# Designing an antibody against a Pam3 gp18 domain protein

The target is the cyanophage baseplate Pam3 plug gp18 domain-containing protein from Alphaproteobacteria.

Target sequence: MIEIPVIDAPDQELSVVLSDRRCTFRLRYNQTSDRWAFDLALDDQPVLCGRRIVVGRDLFEGLGLGLGILFALGGDDPGRDAFTTGSVRLYHAGLADVAVLSP

Starting antibody Fv, numbered sequentially along each chain: VH: EVQLVESGGGLVQPGGSLRLSCAASGFNINNYPMHWVRQAPGKGLEWVAYILLVGSLTSYADSVKGRFTISADTSKNTAYLQMNSLRAEDTAVYYCARETIRPRKPKPKPKTFDFAYWGQGTLVTVSS VL: DIQMTQSPSSLSASVGDRVTITCRASQSIDDNLAWYQQKPGKAPKLLIYSADDLESGVPSRFSGSRSGTDFTLTISSLQPEDFATYYCQQSDTLPLTFGQGTKVEIK

Predicted starting complex, target first:
Amino acid sequence: MIEIPVIDAPDQELSVVLSDRRCTFRLRYNQTSDRWAFDLALDDQPVLCGRRIVVGRDLFEGLGLGLGILFALGGDDPGRDAFTTGSVRLYHAGLADVAVLSP
Amino acid sequence: EVQLVESGGGLVQPGGSLRLSCAASGFNINNYPMHWVRQAPGKGLEWVAYILLVGSLTSYADSVKGRFTISADTSKNTAYLQMNSLRAEDTAVYYCARETIRPRKPKPKPKTFDFAYWGQGTLVTVSS
Amino acid sequence: DIQMTQSPSSLSASVGDRVTITCRASQSIDDNLAWYQQKPGKAPKLLIYSADDLESGVPSRFSGSRSGTDFTLTISSLQPEDFATYYCQQSDTLPLTFGQGTKVEIK
Repeated sequence: MIEIPVIDAPDQELSVVLSDRRCTFRLRYNQTSDRWAFDLALDDQPVLCGRRIVVGRDLFEGLGLGLGILFALGGDDPGRDAFTTGSVRLYHAGLADVAVLSP
Repeated sequence: EVQLVESGGGLVQPGGSLRLSCAASGFNINNYPMHWVRQAPGKGLEWVAYILLVGSLTSYADSVKGRFTISADTSKNTAYLQMNSLRAEDTAVYYCARETIRPRKPKPKPKTFDFAYWGQGTLVTVSS
Repeated sequence: DIQMTQSPSSLSASVGDRVTITCRASQSIDDNLAWYQQKPGKAPKLLIYSADDLESGVPSRFSGSRSGTDFTLTISSLQPEDFATYYCQQSDTLPLTFGQGTKVEIK
């Protein structure tokens, strides 16, 4: 499992290779809700816009991407500083991780 | 305040079954990975099992695979360890532990597994 | 599986002594090592994480260091409450593994 490195910026874009696919995340903080959301492009094709980042849920659910799971760990849904203080951490478990960890 | 309270330990015959409970308070078990760690009398610590409720991900030590099952009930905020086909070498104090979430280090790193929060333990004795 | 070889298995020391306990990993684990203290009848208590980071509330006389796959716990001036068993744990990879323990006793 790897950590997705969220930086101290309220609007950011990062690219990472997950299961040999180029994934581009746009992470945006919403001042009104005090919450983060992300957009996802897969091989430069938009597949998701504006999914709120919450704890305790697979953030890839319903997309059928075959990339494993994306999840946030922490005590509450992330506010503005949660990723930089480390009170919430964003992780990816790839297909190899899921296969080893499944019952 | 984070608390973990194990229960369900006792005396059981070889080949028997037992279910341990780990009641959590001060946090939601859906948000943190949970572990079981055991210690045989007079011996060291041995990691037993892991659960991450997101995606229903579990892992087991080879010594318990196929015999033990870790699970959780989020409505009761409780983790469980179902122990079947018990053997004398399973005799131990069983602890539940929660992973620690910490400030990110400057460089990217794989996820790590250390425990600031432990229960008091529950004793399982497997003896004829 | 990553083996953790801890030494010594026991030691005797006096209050005020500098105590050093070592732990070797069988393969690279980066700095992903934790140290625990355990007293009889109690759960382990986390002292050090990430090889050299002090857990909140742990006295500053405890410190950790790393050289490659060799890790060291140091107690700079042993106190009466430090007589316990100490364990290292690799926190890098499942299955998690512990050292065999080091019992620190009064001389």

Every complex described here is a computed model, and every binding outcome is predicted from such models rather than measured.

## 1. Candidate K111R

Q: What does the heavy-chain replacement K111R do in CDR-H3?

A: It ranks worse than the starting design, which remains the baseline. Heavy-chain Lys111 rests against target Met1 and Tyr91 and shares a backbone hydrogen bond with Met1. Arginine keeps the charge, but its broader tip may fit poorly. No reliable pose emerges to confirm this.

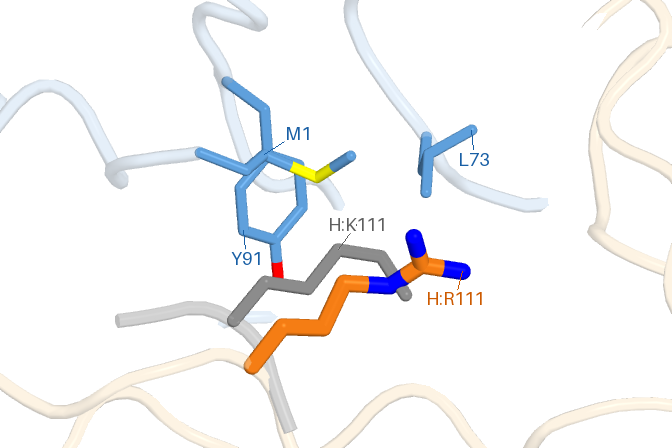
Heavy-chain K111R, with the old side chain in gray, the new one in orange, and target Met1, Leu73 and Tyr91 in blue. Only one of the repeated predictions is pictured each time, with dashes for its possible hydrogen bonds; the text counts only contacts that most of the models share.

## 2. Candidate Y32K, S56P, L57P

Q: How do heavy-chain Y32K in CDR-H1 and S56P and L57P in CDR-H2 fare?

A: They rank far worse, and the antibody cannot be placed confidently. In the baseline, heavy-chain Tyr32 covers target Gly74 and Gly75, while heavy-chain Leu57 meets hydrophobic target Ile69, Val98 and Leu101. Losing that packing could be responsible, as could adjacent prolines distorting the loop.

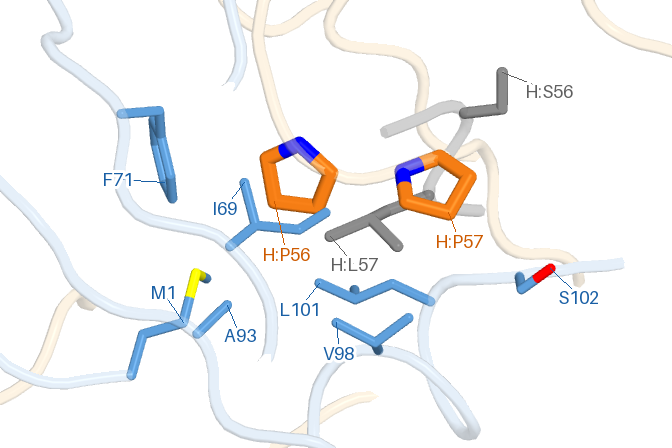
Heavy-chain L57P and S56P with target Ile69, Val98 and Leu101.

## 3. Candidate R102Y, P103W, R104W

Q: What if heavy-chain R102Y, P103W and R104W make part of CDR-H3 aromatic?

A: This is expected to hurt greatly. The original residues hydrogen-bond to target Arg89 through their backbone and lie against target Thr85 and Arg89. Such bulky side chains may crowd this polar surface, though the candidate has no dependable pose to inspect.

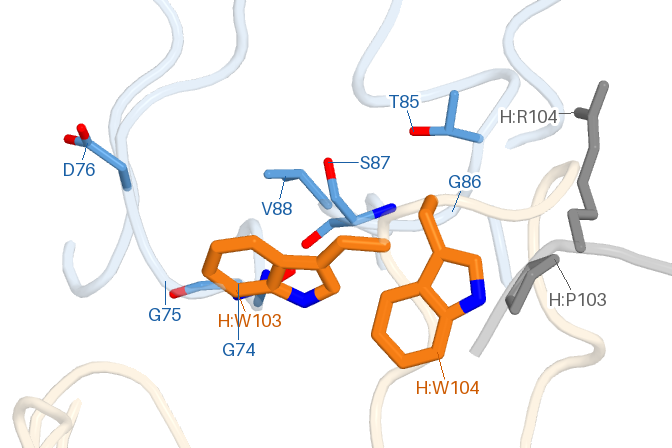
Heavy-chain P103W and R104W laid onto the baseline pose, with target Thr85, Gly86 and Ser87.

## 4. Candidate R104N, K105S, K109R

Q: What comes of heavy-chain R104N, K105S and K109R in CDR-H3?

A: The candidate ranks better and becomes the baseline. Heavy-chain Arg104 lies against target Arg89, another positive residue, whereas Asn104 hydrogen-bonds to the backbone of target Val6. Heavy-chain Arg109 pairs backbones with target Glu3, and Ser105 only grazes the target. Heavy-chain Asn31 also gains a backbone bond to target Gly74. Reduced repulsion and added hydrogen bonds plausibly share the credit.

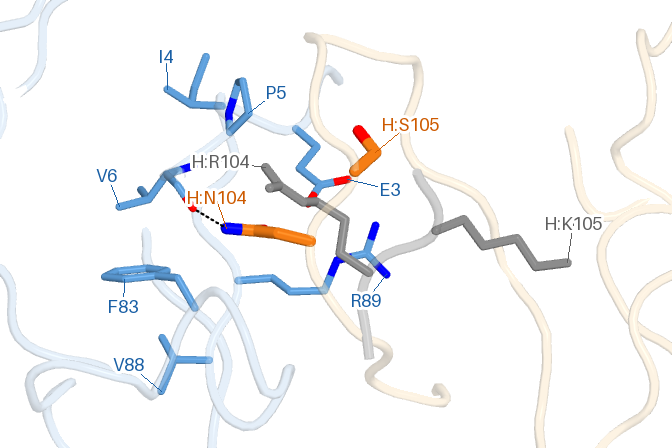
Heavy-chain R104N and K105S with target Glu3, Val6 and Arg89.

## 5. Candidate K107I

Q: How does heavy-chain K107I, in CDR-H3, compare?

A: It is expected to help and is carried forward. Either side chain merely brushes target Pro5, so the contacts do not explain the gain. Removing a charge or adding a branched residue may favor a useful loop shape.

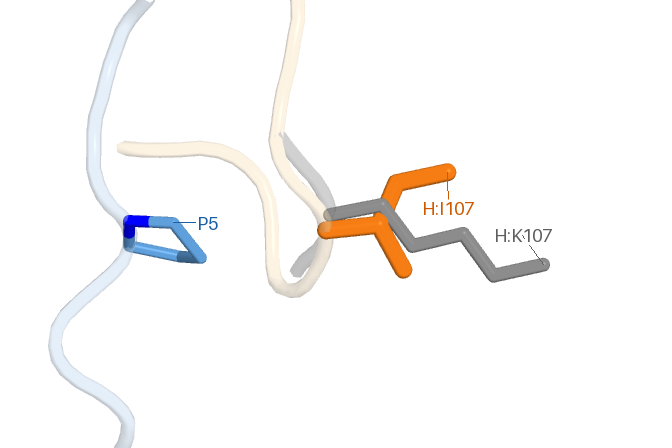
Heavy-chain K107I with target Pro5.

## 6. Candidate N104L, I107N, K111M

Q: Where do heavy-chain N104L, I107N and K111M leave the design?

A: It ranks far worse. Heavy-chain Leu104 has no amide and loses the hydrogen bond to target Val6, while heavy-chain Asn107 makes no lasting contact. Heavy-chain Met111 keeps the lysine's contacts and adds target Phe71. The backbone bond from heavy-chain Asn31 to target Gly74 also disappears, so lost polar contacts may outweigh the extra packing.

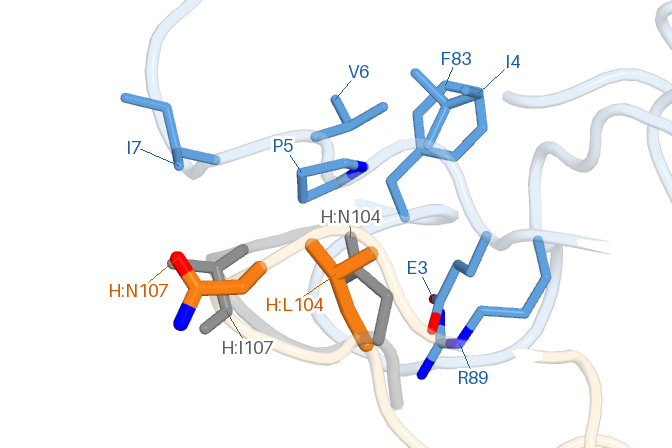
Heavy-chain N104L and I107N with target Pro5, Val6 and Phe83.

## 7. Candidate S59R, P103D, N104D

Q: What happens with heavy-chain S59R in CDR-H2 plus P103D and N104D in CDR-H3?

A: Together they are expected to hurt badly. Heavy-chain Arg59 touches target Val100 and Leu101 but loses serine's backbone bond to the latter. The aspartates shift to target Ser87 and Thr85, giving up hydrogen bonds to target Arg89 and Val6. Negative charge might seem suited to that arginine, yet no salt bridge forms.

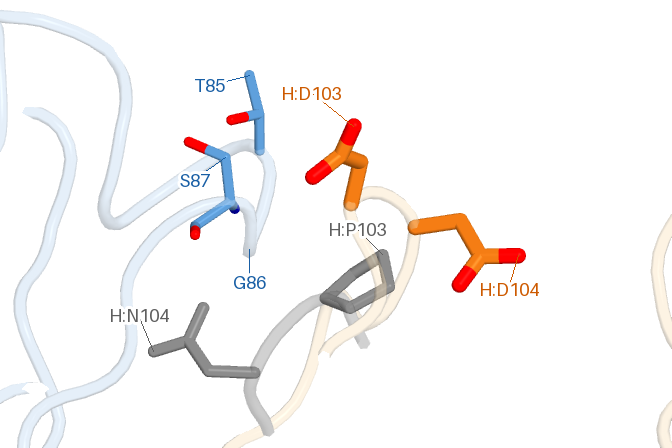
Heavy-chain N104D and P103D with target Thr85, Gly86 and Ser87, the baseline antibody laid onto the new pose.

## 8. Candidate T100K, I101F, P106G

Q: What is the effect of heavy-chain T100K, I101F and P106G in CDR-H3?

A: This combination ranks better, and all three enter the baseline. Heavy-chain Phe101 keeps isoleucine's contacts with target Leu73 and Arg89 and adds Gly74, where the absence of a side chain may suit a flat ring. Heavy-chain Lys100 and Gly106 make little or no contact, though glycine may let the loop settle differently.

Heavy-chain Asn104 gains a hydrogen bond to the backbone of target Phe83, and heavy-chain Leu52 and Pro110 reach target Leu73 and Ile2, respectively. In exchange, heavy-chain Pro103 loses its bond to target Arg89, and heavy-chain Tyr50 loosens from target Met1.

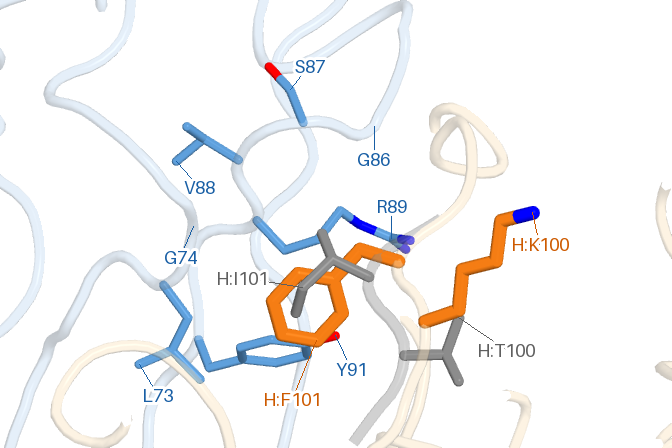
Heavy-chain I101F and T100K with target Leu73, Gly74 and Arg89.

## 9. Candidate L57K, P103L, P108I

Q: How does the design respond to heavy-chain L57K, P103L and P108I?

A: It ranks far worse, with no trustworthy pose. Lysine would bring charge to the hydrophobic patch of target Ile69, Val98 and Leu101. The replaced prolines contact target Thr85, Pro5 and Val16 and may also brace CDR-H3. Any of these changes could matter.

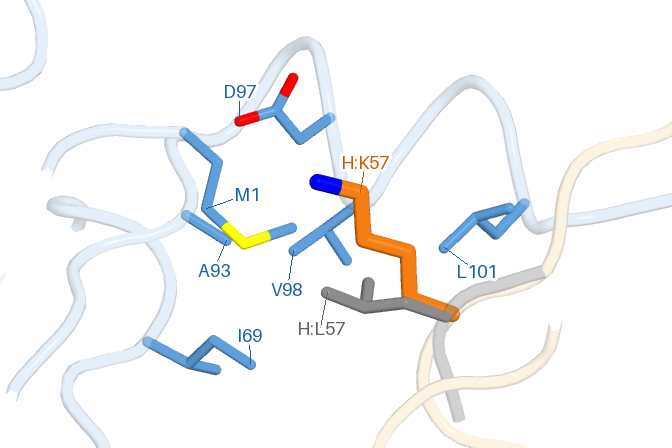
Heavy-chain L57K laid onto the baseline pose, with target Ile69, Val98 and Leu101.

## 10. Candidate S56A, F101L, N104R

Q: What follows from heavy-chain S56A, F101L and N104R?

A: These replacements are expected to hurt. Heavy-chain Arg104 gives up the hydrogen bonds to target Val6 and Phe83 and sits close to target Arg89, probably repelling it. Heavy-chain Leu101 no longer reaches target Gly74, while heavy-chain Ala56 loses only a glancing contact.

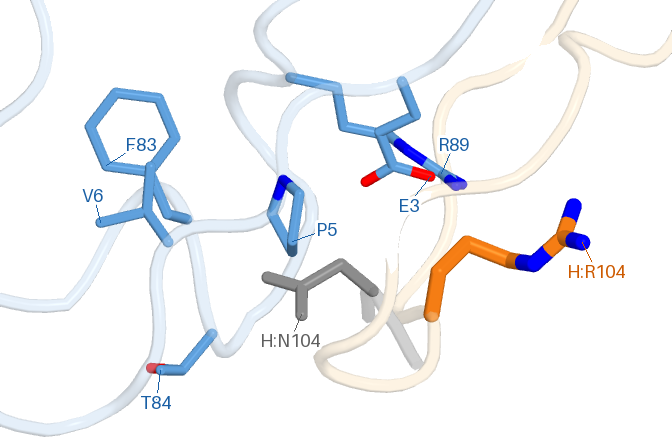
Heavy-chain N104R with target Val6, Phe83 and Arg89.

## 11. Candidate R109K

Q: What does restoring lysine through heavy-chain R109K do?

A: The ranking is essentially unchanged, and the baseline keeps arginine. Both residues bond to target Glu3 backbone to backbone, which probably explains why either serves.

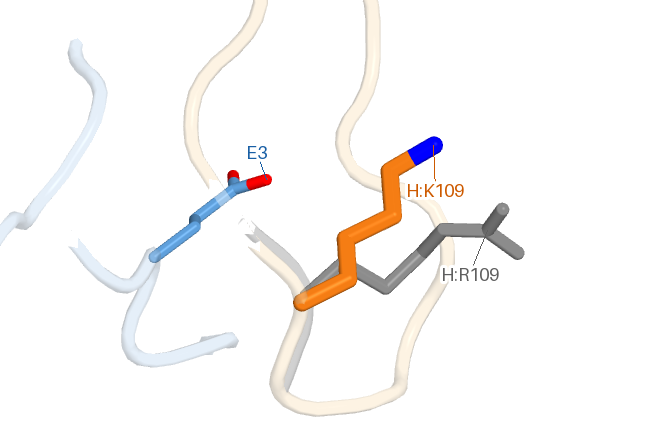
Heavy-chain R109K with target Glu3.

## 12. Candidate N31D, P103Y, N104S

Q: How do heavy-chain N31D in CDR-H1 and P103Y and N104S in CDR-H3 compare?

A: They rank far worse and leave the pose uncertain. In the baseline, heavy-chain Asn31 hydrogen-bonds to the target backbone at Gly74, and heavy-chain Asn104 does so at Val6 and Phe83. A charged aspartate side chain cannot donate such a bond, serine may be too short, and tyrosine may crowd target Thr85.

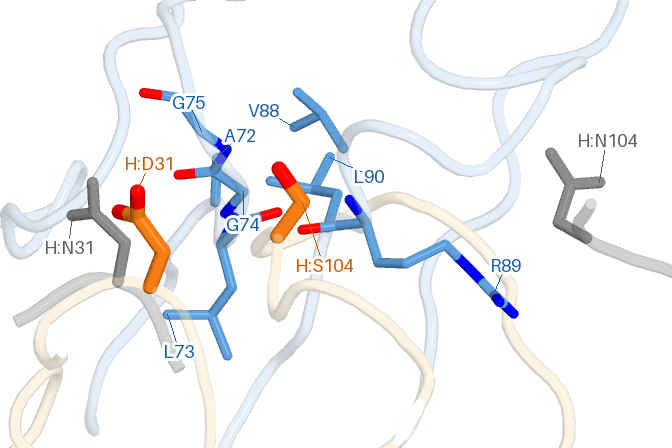
Heavy-chain N104S and N31D laid onto the baseline pose, with target Gly74 and Arg89.

## 13. Candidate Y32R, Y50F, S56D

Q: What comes of heavy-chain Y32R in CDR-H1 with Y50F and S56D in CDR-H2?

A: The candidate ranks about level, so the baseline stands. Heavy-chain Arg32 still lies against target Gly74, though the hydrogen bond to target Gly75 goes. Heavy-chain positions 50 and 56 only skim the target before and after, which may explain their tolerance.

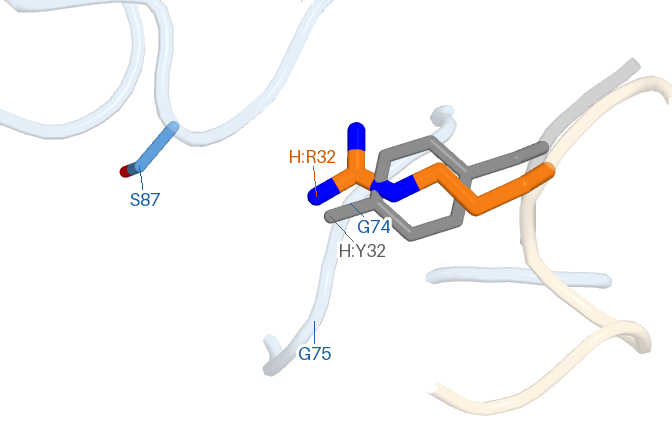
Heavy-chain Y32R with target Gly74, Gly75 and Ser87.

## 14. Candidate S59R, F101R, G106V

Q: What if heavy-chain S59R, F101R and G106V are combined?

A: They are expected to hurt severely. Heavy-chain Arg101 bonds to the backbone of target Gly86, but abandons the ring's packing and brings positive charge near target Arg89. CDR-H1 also loses hydrogen bonds to target Gly74 and Gly75. New contacts with target Val100 and Ile7, and a salt bridge from heavy-chain Arg109 to target Glu3, apparently cannot compensate.

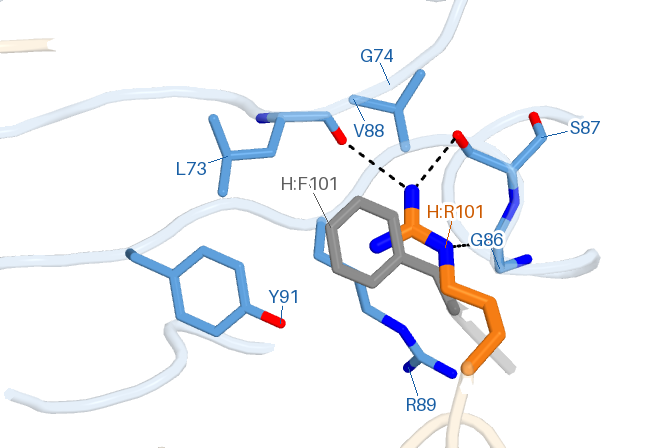
Heavy-chain F101R with target Leu73, Gly86 and Arg89.

## 15. Candidate N31S, L57Y, G106A

Q: Where do heavy-chain N31S, L57Y and G106A rank?

A: They rank far worse. Their own contacts explain little, since most survive, apart from heavy-chain residue 31 touching target Val55. Elsewhere, heavy-chain Asn30 and Asn104 lose bonds to target Gly56 and Phe83, respectively, and heavy-chain Pro110 leaves target Ile2. The cost may come from a wider shift in fit.

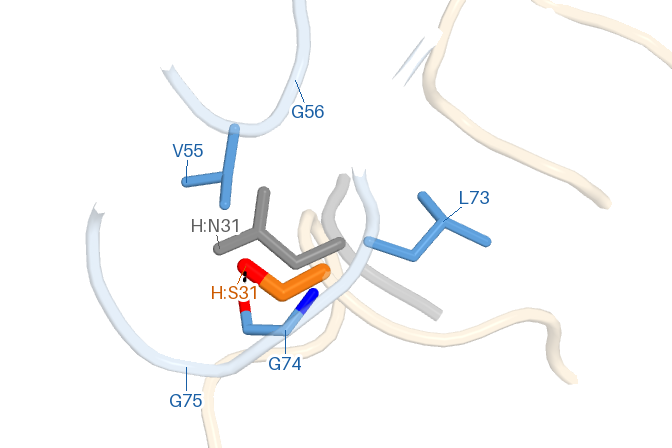
Heavy-chain N31S with target Val55 and Gly74.

## 16. Candidate V54L, N104I, I107V

Q: What results from heavy-chain V54L in CDR-H2 with N104I and I107V in CDR-H3?

A: This set is expected to hurt a great deal. Heavy-chain Val54 nestles against target Gly56, Arg57 and Phe71, but leucine, perhaps too long, finds no stable contact. Heavy-chain Ile104 touches target Glu3 and Pro5 without asparagine's hydrogen bonds. Heavy-chain residue 107 still just grazes target Pro5.

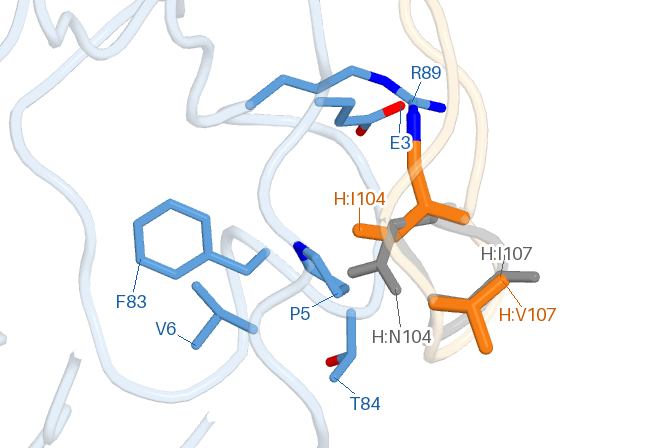
Heavy-chain N104I and I107V with target Glu3, Pro5 and Val6.

## 17. Candidate N104F

Q: What does heavy-chain N104F do by itself?

A: It ranks far worse. The ring lies against target Glu3 and Pro5 but cannot reproduce the hydrogen bonds to target Val6 and Phe83. Packing on target Ile2 and Leu101 is lost as well. This single replacement suggests that a compact polar group matters more here than hydrophobic area.

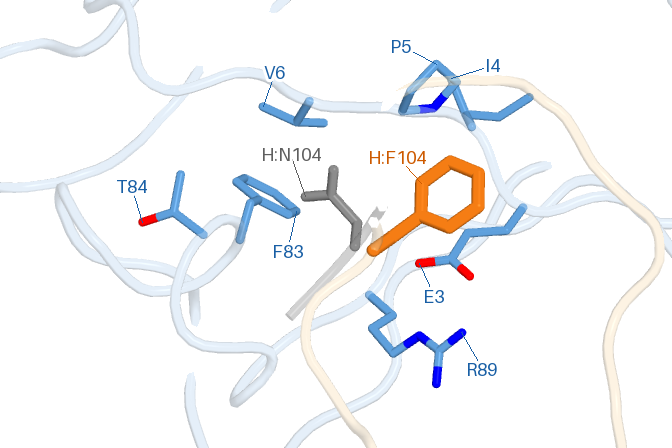
Heavy-chain N104F with target Pro5, Val6 and Phe83.

## What the predictions favor

The best design is candidate 8, carrying heavy-chain T100K, I101F, R104N, K105S, P106G, K107I and K109R. It ranks far better than the start, and its interface is predicted with moderate confidence.

Final sequence: VH: EVQLVESGGGLVQPGGSLRLSCAASGFNINNYPMHWVRQAPGKGLEWVAYILLVGSLTSYADSVKGRFTISADTSKNTAYLQMNSLRAEDTAVYYCAREKFRPNSGIPRPKTFDFAYWGQGTLVTVSS VL: DIQMTQSPSSLSASVGDRVTITCRASQSIDDNLAWYQQKPGKAPKLLIYSADDLESGVPSRFSGSRSGTDFTLTISSLQPEDFATYYCQQSDTLPLTFGQGTKVEIK

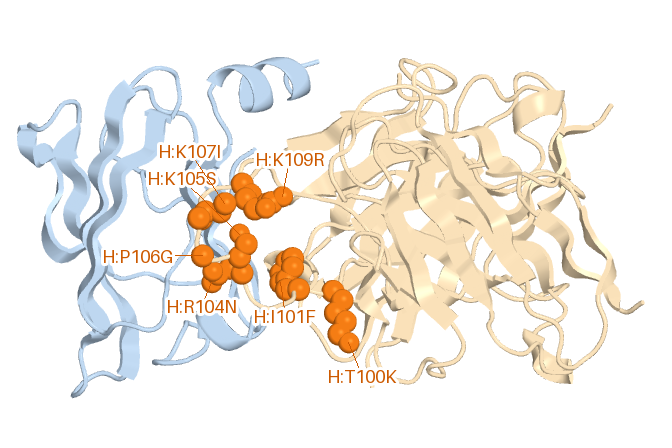
The whole final complex, with the target pale blue, the antibody pale orange and side chains that differ from the start as orange spheres.

The heavy chain carries the modelled interface. In CDR-H3, the predictions favor a small neutral amide at position 104, bonding to the target backbone at Val6 and Phe83. They also favor a hydrophobic ring at heavy-chain 101 against target Leu73, Gly74 and Arg89, although that replacement is never tested alone. Heavy-chain 109 and 111 pair backbones with target Glu3 and Met1. The former accepts lysine or arginine, while the latter does best with lysine.

In the other loops, the favored designs keep heavy-chain Asn30 and Asn31 for hydrogen bonds to the target backbone, compact Val54 beside target Phe71, and heavy-chain Leu57 on the patch of target Ile69, Val98 and Leu101.

The predictions argue against arginine at heavy-chain 101 or 104 near target Arg89, hydrophobic residues at heavy-chain 104, and replacing heavy-chain Leu57 or Pro103. Most of these cautions rest on combined replacements, with only phenylalanine at 104 isolated among them.